Designing a minibinder against a bacterial polymer-forming cytoskeletal protein

The target is a polymer-forming cytoskeletal protein from bacteria, or possibly one domain of it.

Target sequence: MARRQVSEHPTFLQVSPRTVLSPGTAISGKLSFNLPVKIDSRFKGEVKSSELLVVGPNAEVEARISARHLQIEGSLVGTVHVSGWVEILPGGRFRGEIEAGKLRVYPGGVFEGRGDVVREEAAFPG

The starting binder, 74 residues long: GEELELEIELNYEGKKQIMELHIKLPKGQKPSDLRLPLNIDPNKYDIKIKLVKTSSGKQYRATINENGELVIIQ

The predicted pose of the binder on its target:
Amino acid sequence: MARRQVSEHPTFLQVSPRTVLSPGTAISGKLSFNLPVKIDSRFKGEVKSSELLVVGPNAEVEARISARHLQIEGSLVGTVHVSGWVEILPGGRFRGEIEAGKLRVYPGGVFEGRGDVVREEAAFPG
Amino acid sequence: GEELELEIELNYEGKKQIMELHIKLPKGQKPSDLRLPLNIDPNKYDIKIKLVKTSSGKQYRATINENGELVIIQ
Repeated sequence: MARRQVSEHPTFLQVSPRTVLSPGTAISGKLSFNLPVKIDSRFKGEVKSSELLVVGPNAEVEARISARHLQIEGSLVGTVHVSGWVEILPGGRFRGEIEAGKLRVYPGGVFEGRGDVVREEAAFPG
Repeated sequence: GEELELEIELNYEGKKQIMELHIKLPKGQKPSDLRLPLNIDPNKYDIKIKLVKTSSGKQYRATINENGELVIIQ
């Protein structure tokens, strides 16, 4: 059988509706992932991923992000460096700066700021 | 409020994920009241949690409960 599998999007980090965070709780930090991960909560800080990172529809993220691929379904503010593709989906909102190999904004997605499409070859003309 | 620094390491099928979290609690809230909904299945992962630093200097223990939440005990 040929290996014809669609990438799975396992979700390891989500805000559970069964838990209530106290008002005024501030969560910040540094996240490092080596598997596809979805962030679907409020977060401030830095995210590094060697795989796909999804900013979920309930997320409010303010971060510096380095990832292989990035999918934005919620709110992201900050600076993004993605070696592969970035997709801003319907309902997704980004403000800030993106460097990516490919950037796609779907109908209903919002991109505010600067986007720079940087191919691997484009990295040579330094 | 009190500030906590935590490091959470998750191992699943030989792959690690690392979360270094800085949490600032609202005034009057104790660390033992914290429930952070990480949605981590404690039966799926090898989980290591280190409470690196507290602003109070008190030592606490942290764990993931059966609902996938980070909680502080002690």

The site comprises target strand residues A26 to F33, flanked by loop residues R18 to T25 on one side and N34 and L35 on the other. The binder's second strand pairs with the target strand through backbone hydrogen bonds.

All structures and outcomes here are computed rather than measured, so effects on binding are at best reasonable guesses. Each round makes replacements in the incumbent, the best design so far, and is judged against it. Residues belong to the binder unless labelled as the target's.

Round 1. K16, in the second strand, makes a backbone hydrogen bond to target N34, and loop residue P37 rests on target S16. Would the binder bind better or worse after K16S and P37I? Prediction: Much worse, apparently. The variant cannot be placed reliably, and the starting design stays. Losing proline may loosen the loop, but either replacement could be responsible.

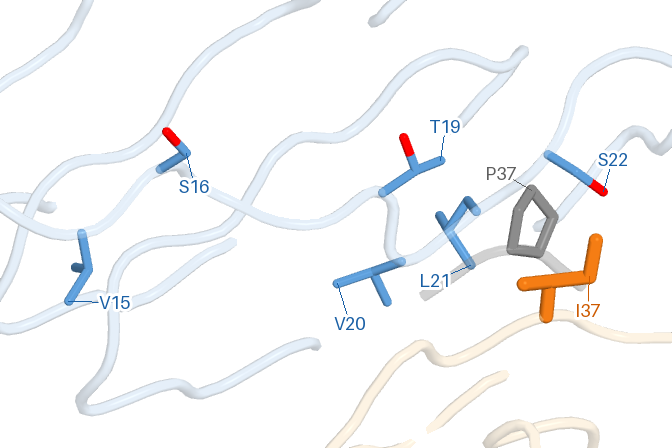
P37I near target S16 and T19 to S22, with the old side chain gray, the new one orange and target residues blue. These views use one predicted model apiece and draw its polar contacts as dashes; some don't hold up in repeat predictions, and the text doesn't count them.

Round 2. Y12, in the first strand, has no consistent target contact. What would you expect from Y12E? Prediction: Expect weaker binding, likely. No dependable pose emerges, and the replacement is dropped. The starting contacts do not explain the loss.

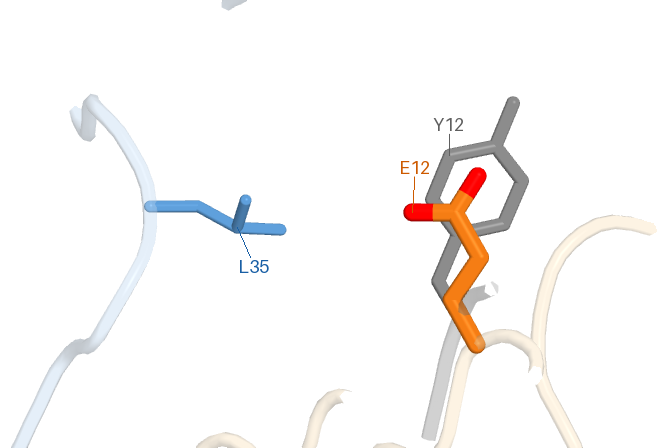
Y12E near target L35, with the variant overlaid on the incumbent's pose.

Round 3. L21, in the second strand, grazes target S28, G29 and L31, while loop residue Y45 brushes target F12. Does the variant with L21E and Y45F improve binding? Prediction: No, a large regression. Its placement is uncertain, and the incumbent stands. A charge beside target L31 may be costly, though the loss of tyrosine's hydroxyl could also matter.

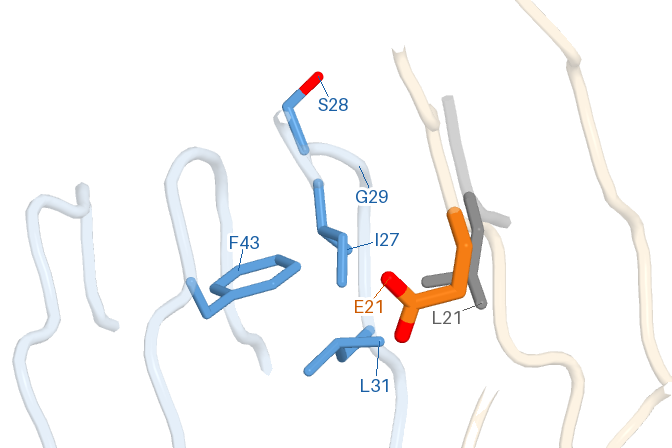
L21E near target I27, S28, G29 and L31, overlaid on the incumbent's pose.

Round 4. Loop residues R35 and N39 lightly contact target L21 and Q14, respectively. Is binding increased, decreased or unchanged by R35V with N39I? Prediction: Greatly decreased. The binder finds no convincing position, and neither replacement is kept. Two branched, nonpolar side chains may restrict the shapes this loop can take.

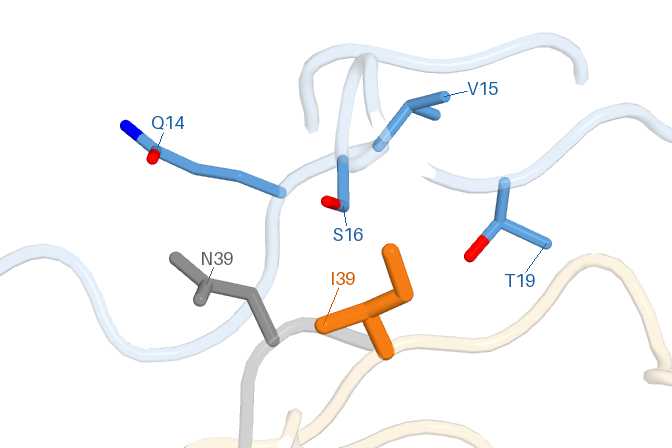
N39I near target Q14, V15, S16 and T19, overlaid on the incumbent's pose.

Round 5. K24, in the second strand, pairs its backbone with target A26. Could K24E cost the binder some of its grip? Prediction: Yes, the grip loosens. The pose becomes unreliable, and lysine stays. Glutamate offers the same backbone groups, so the charge reversal may be acting indirectly.

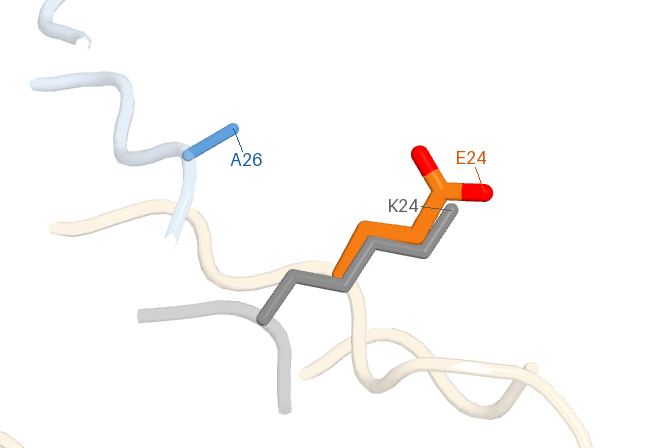
K24E beside target A26.

Round 6. In the same strand, E20 pairs with and lies against target K30, while I23 skims target T25 and A26. Would binding be better or worse after E20R and I23Y? Prediction: Much worse, apparently. There is no trustworthy pose, and both are discarded. Arginine may repel the target lysine, or tyrosine may be too bulky.

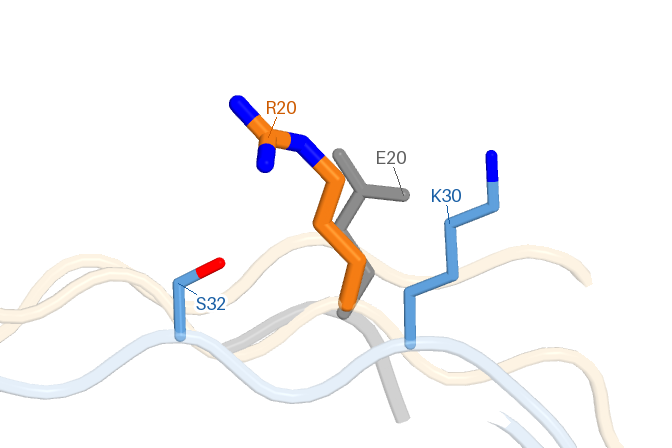
E20R beside target K30 and S32.

Round 7. Strand residue H22 pairs its backbone with target S28, and loop residue N39 just reaches target Q14. What would you expect from H22R with N39G? Prediction: Expect much stronger binding, probably. This variant becomes the incumbent. R22 keeps the pairing, and G39 lightly contacts target R18, T19 and V20. Elsewhere, Y12 now packs against target L35, and Q17 hydrogen-bonds to that leucine's backbone. Glycine may allow a loop shape that asparagine and isoleucine resist, but its share cannot be separated from arginine's.

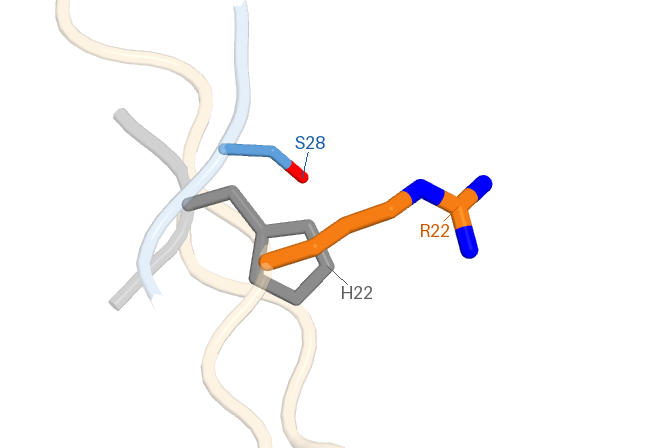
H22R beside target S28.

Round 8. In the second strand, I18 pairs with target S32, and L21 sits loosely by target I27, S28, G29 and L31. Is I18V with L21M an improvement in binding? Prediction: Yes, an improvement. Both are carried forward. V18 retains the backbone pairing, while M21 settles against target I27 and L31. Flexible, nonpolar methionine may fit this patch better than leucine or glutamate, although valine could contribute too.

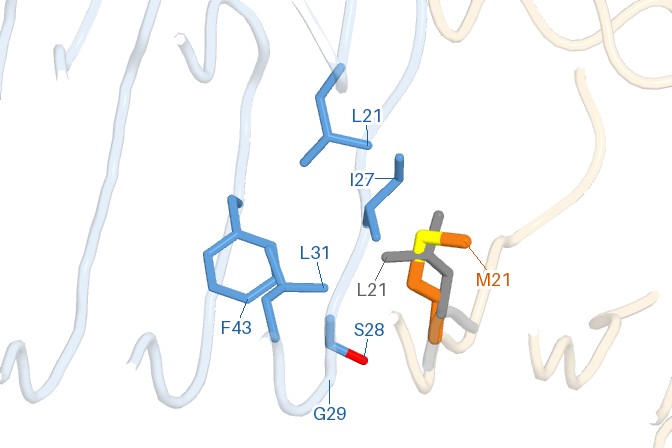
L21M among target L21, I27, L31 and F43.

Round 9. Y12 rests on target L35, and V18 pairs with target S32. How would you classify binding after Y12E and V18I: increased, decreased or unchanged? Prediction: Sharply decreased. The incumbent stays. E12 has no steady contact, and the strand slips by two residues, pairing I18 with target N34, E20 with target S32 and R22 with target K30. K15 and K16 lose their hold on target N34. Since isoleucine at 18 previously allowed the original pairing, the missing aromatic ring is the likelier cause.

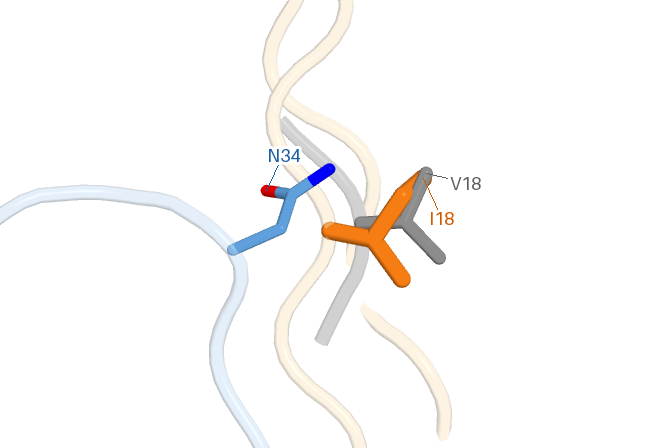
V18I near target N34, with the incumbent overlaid on the variant's pose.

Round 10. M19, in the second strand, nestles among target V20, L21, L31 and F33, whereas V52, in the fourth, has no regular target contact. Could M19L with V52A cost some grip? Prediction: Yes, the grip loosens greatly. Neither is retained. L19 packs only against target L31, and A52 gains no contact. Leucine probably lacks the reach to span this hydrophobic cluster, though V52A might affect the fold.

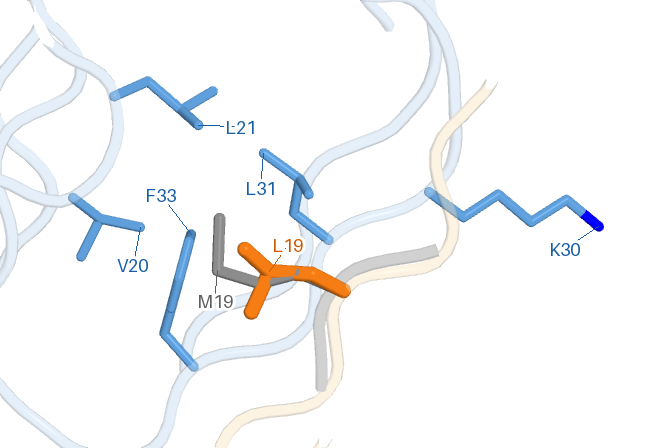
M19L among target V20, L21, L31 and F33.

Round 11. V18 pairs with target S32, and M19 spans that same cluster. Would the binder fare better or worse with V18I and M19L? Prediction: Much worse, apparently. The incumbent holds. I18 keeps the pairing, but L19 again reaches only target L31, and K15 comes off target N34. The repeated loss of packing points toward M19L without isolating it.

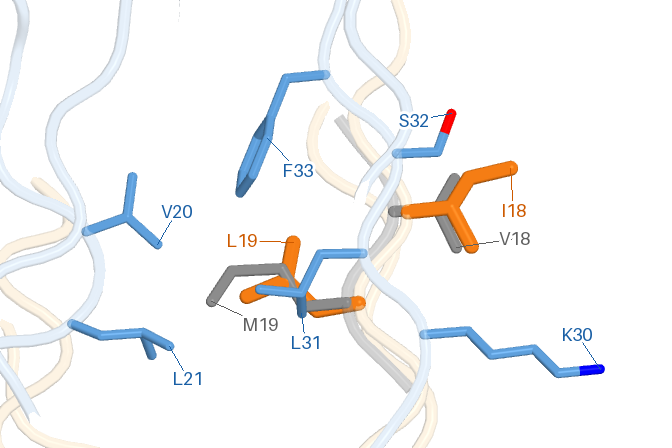
M19L and V18I near target V20, L21 and K30 to F33.

Round 12. Y12 leans on target L35, and M19 contacts target V20, L21, L31 and F33. What would you expect from Y12E with M19L? Prediction: Expect much weaker binding, likely. Both are dropped. The pose shifts, E12 has no stable partner, and L19 moves to target F33 and L35. K15 leaves target N34 and L35, and Q17 leaves target F33. Altering two hydrophobic anchors plausibly lets the binder slide.

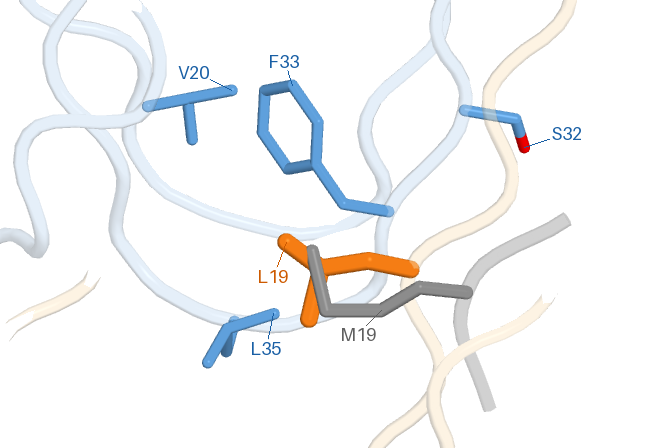
M19L near target V20, S32, F33 and L35, with the incumbent overlaid on the variant's pose.

Round 13. E13 lies in a loop and makes no lasting target contact. Does E13D represent an improvement in binding? Prediction: Yes, an improvement. It joins the incumbent. D13 has no steady contact either, but P37 gains packing against target G24. The shorter acid may suit the turn between the first two strands, though the contacts offer no direct explanation.

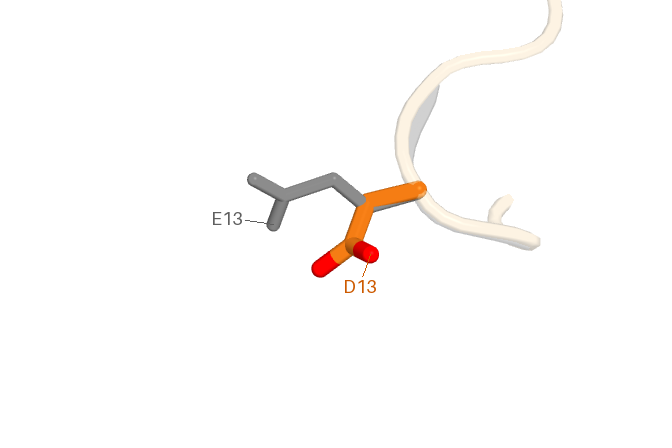
E13D, with no target residue close enough to draw.

Round 14. L10, in the first strand, grazes target V20, and E20 pairs with target K30. Do L10R and E20A leave binding increased, decreased or unchanged? Prediction: Greatly decreased. The incumbent remains. The strand slips, pairing A20 with target S32 and V18 with target N34. R10 only brushes target L35, while Y12 loses target R18 and L35. Glutamate near the target lysine may help align the strands, as neither alanine nor arginine would, or a charge at position 10 may disturb nonpolar packing.

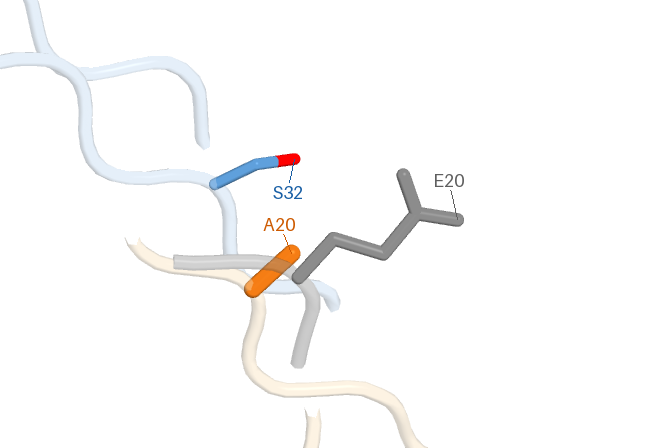
E20A near target S32, with the incumbent overlaid on the variant's pose.

Round 15. Loop residue L36 sits against target T25 and I27. Could L36M weaken the binder's grip? Prediction: Yes, the grip loosens greatly. Leucine stays. M36 retains only target I27. P37 comes off target G24, and target L21 loses both its packing with M19 and its backbone bond with L38. Leucine's branched shape seems to seat the whole loop.

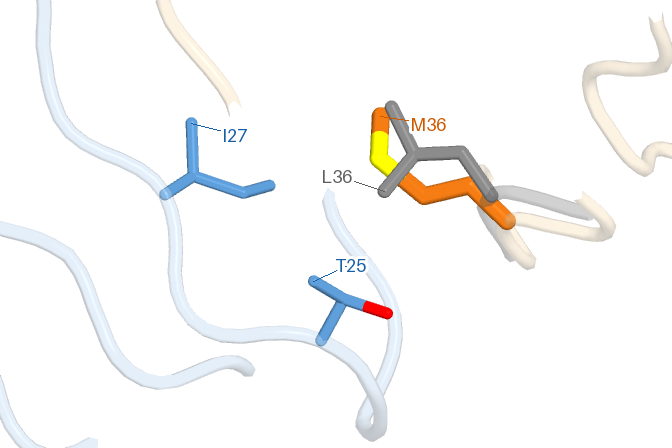
L36M beside target T25 and I27.

Round 16. R22 pairs its backbone with target S28. Would the binder bind better or worse after R22I? Prediction: Worse, apparently. Arginine is kept. Isoleucine makes the same backbone bond, as histidine does, so the contacts leave the difference unexplained.

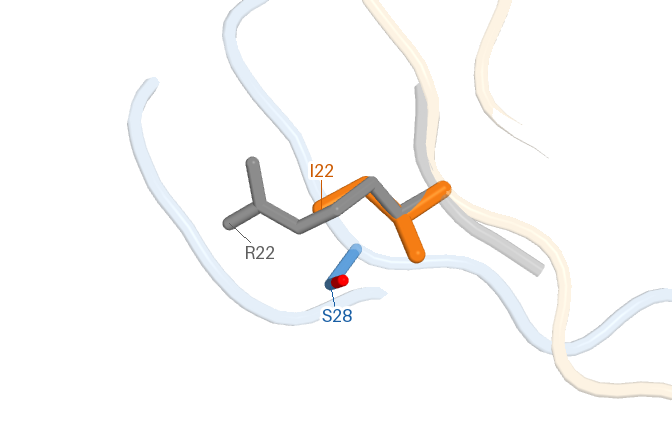
R22I beside target S28.

The best design overall comes from round 13. It carries E13D, I18V, L21M, H22R and N39G, and is predicted to bind far better than the start, with a confidently modelled interface.

Final sequence: GEELELEIELNYDGKKQVMEMRIKLPKGQKPSDLRLPLGIDPNKYDIKIKLVKTSSGKQYRATINENGELVIIQ

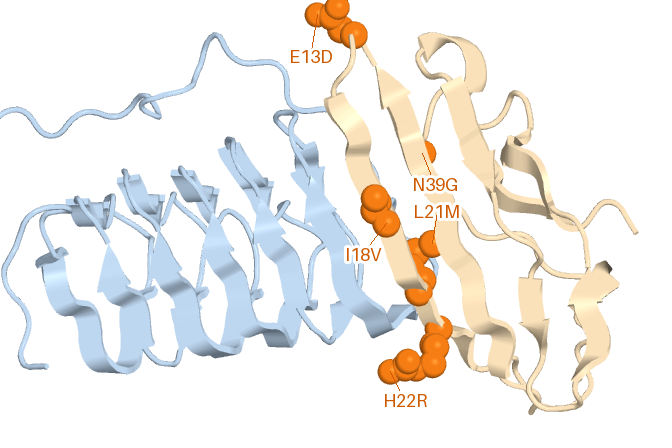
The final complex, with the target pale blue, the binder pale orange and side chains that differ from the start as orange spheres.

Against this target, the predictions favor a strand whose positions 18, 20 and 22 pair with target S32, K30 and S28. Valine, glutamate and arginine fill these best among the combinations tried. The alternating positions call for nonpolar side chains: a long methionine at 19 for target V20, L21, L31 and F33, and M21 and I23 for target I27.

At one end, the predictions favor aromatic Y12 against target R18 and L35, with K15, K16 and Q17 gathered around target N34 and aspartate in the nearby turn. At the other, they favor branched L36 on target T25 and I27, followed by P37, L38 and a flexible G39, whose backbones hydrogen-bond to target S22. I40 covers target V20, and Y45 hydrogen-bonds to target R18.

The predictions argue against glutamate at 12, methionine at 36, isoleucine at 22 and, in the starting design, glutamate at 24. On evidence from paired replacements only, they also discourage leucine at 19, a charge at 10 or 21, a bulky residue at 39 and loss of the acid at 20.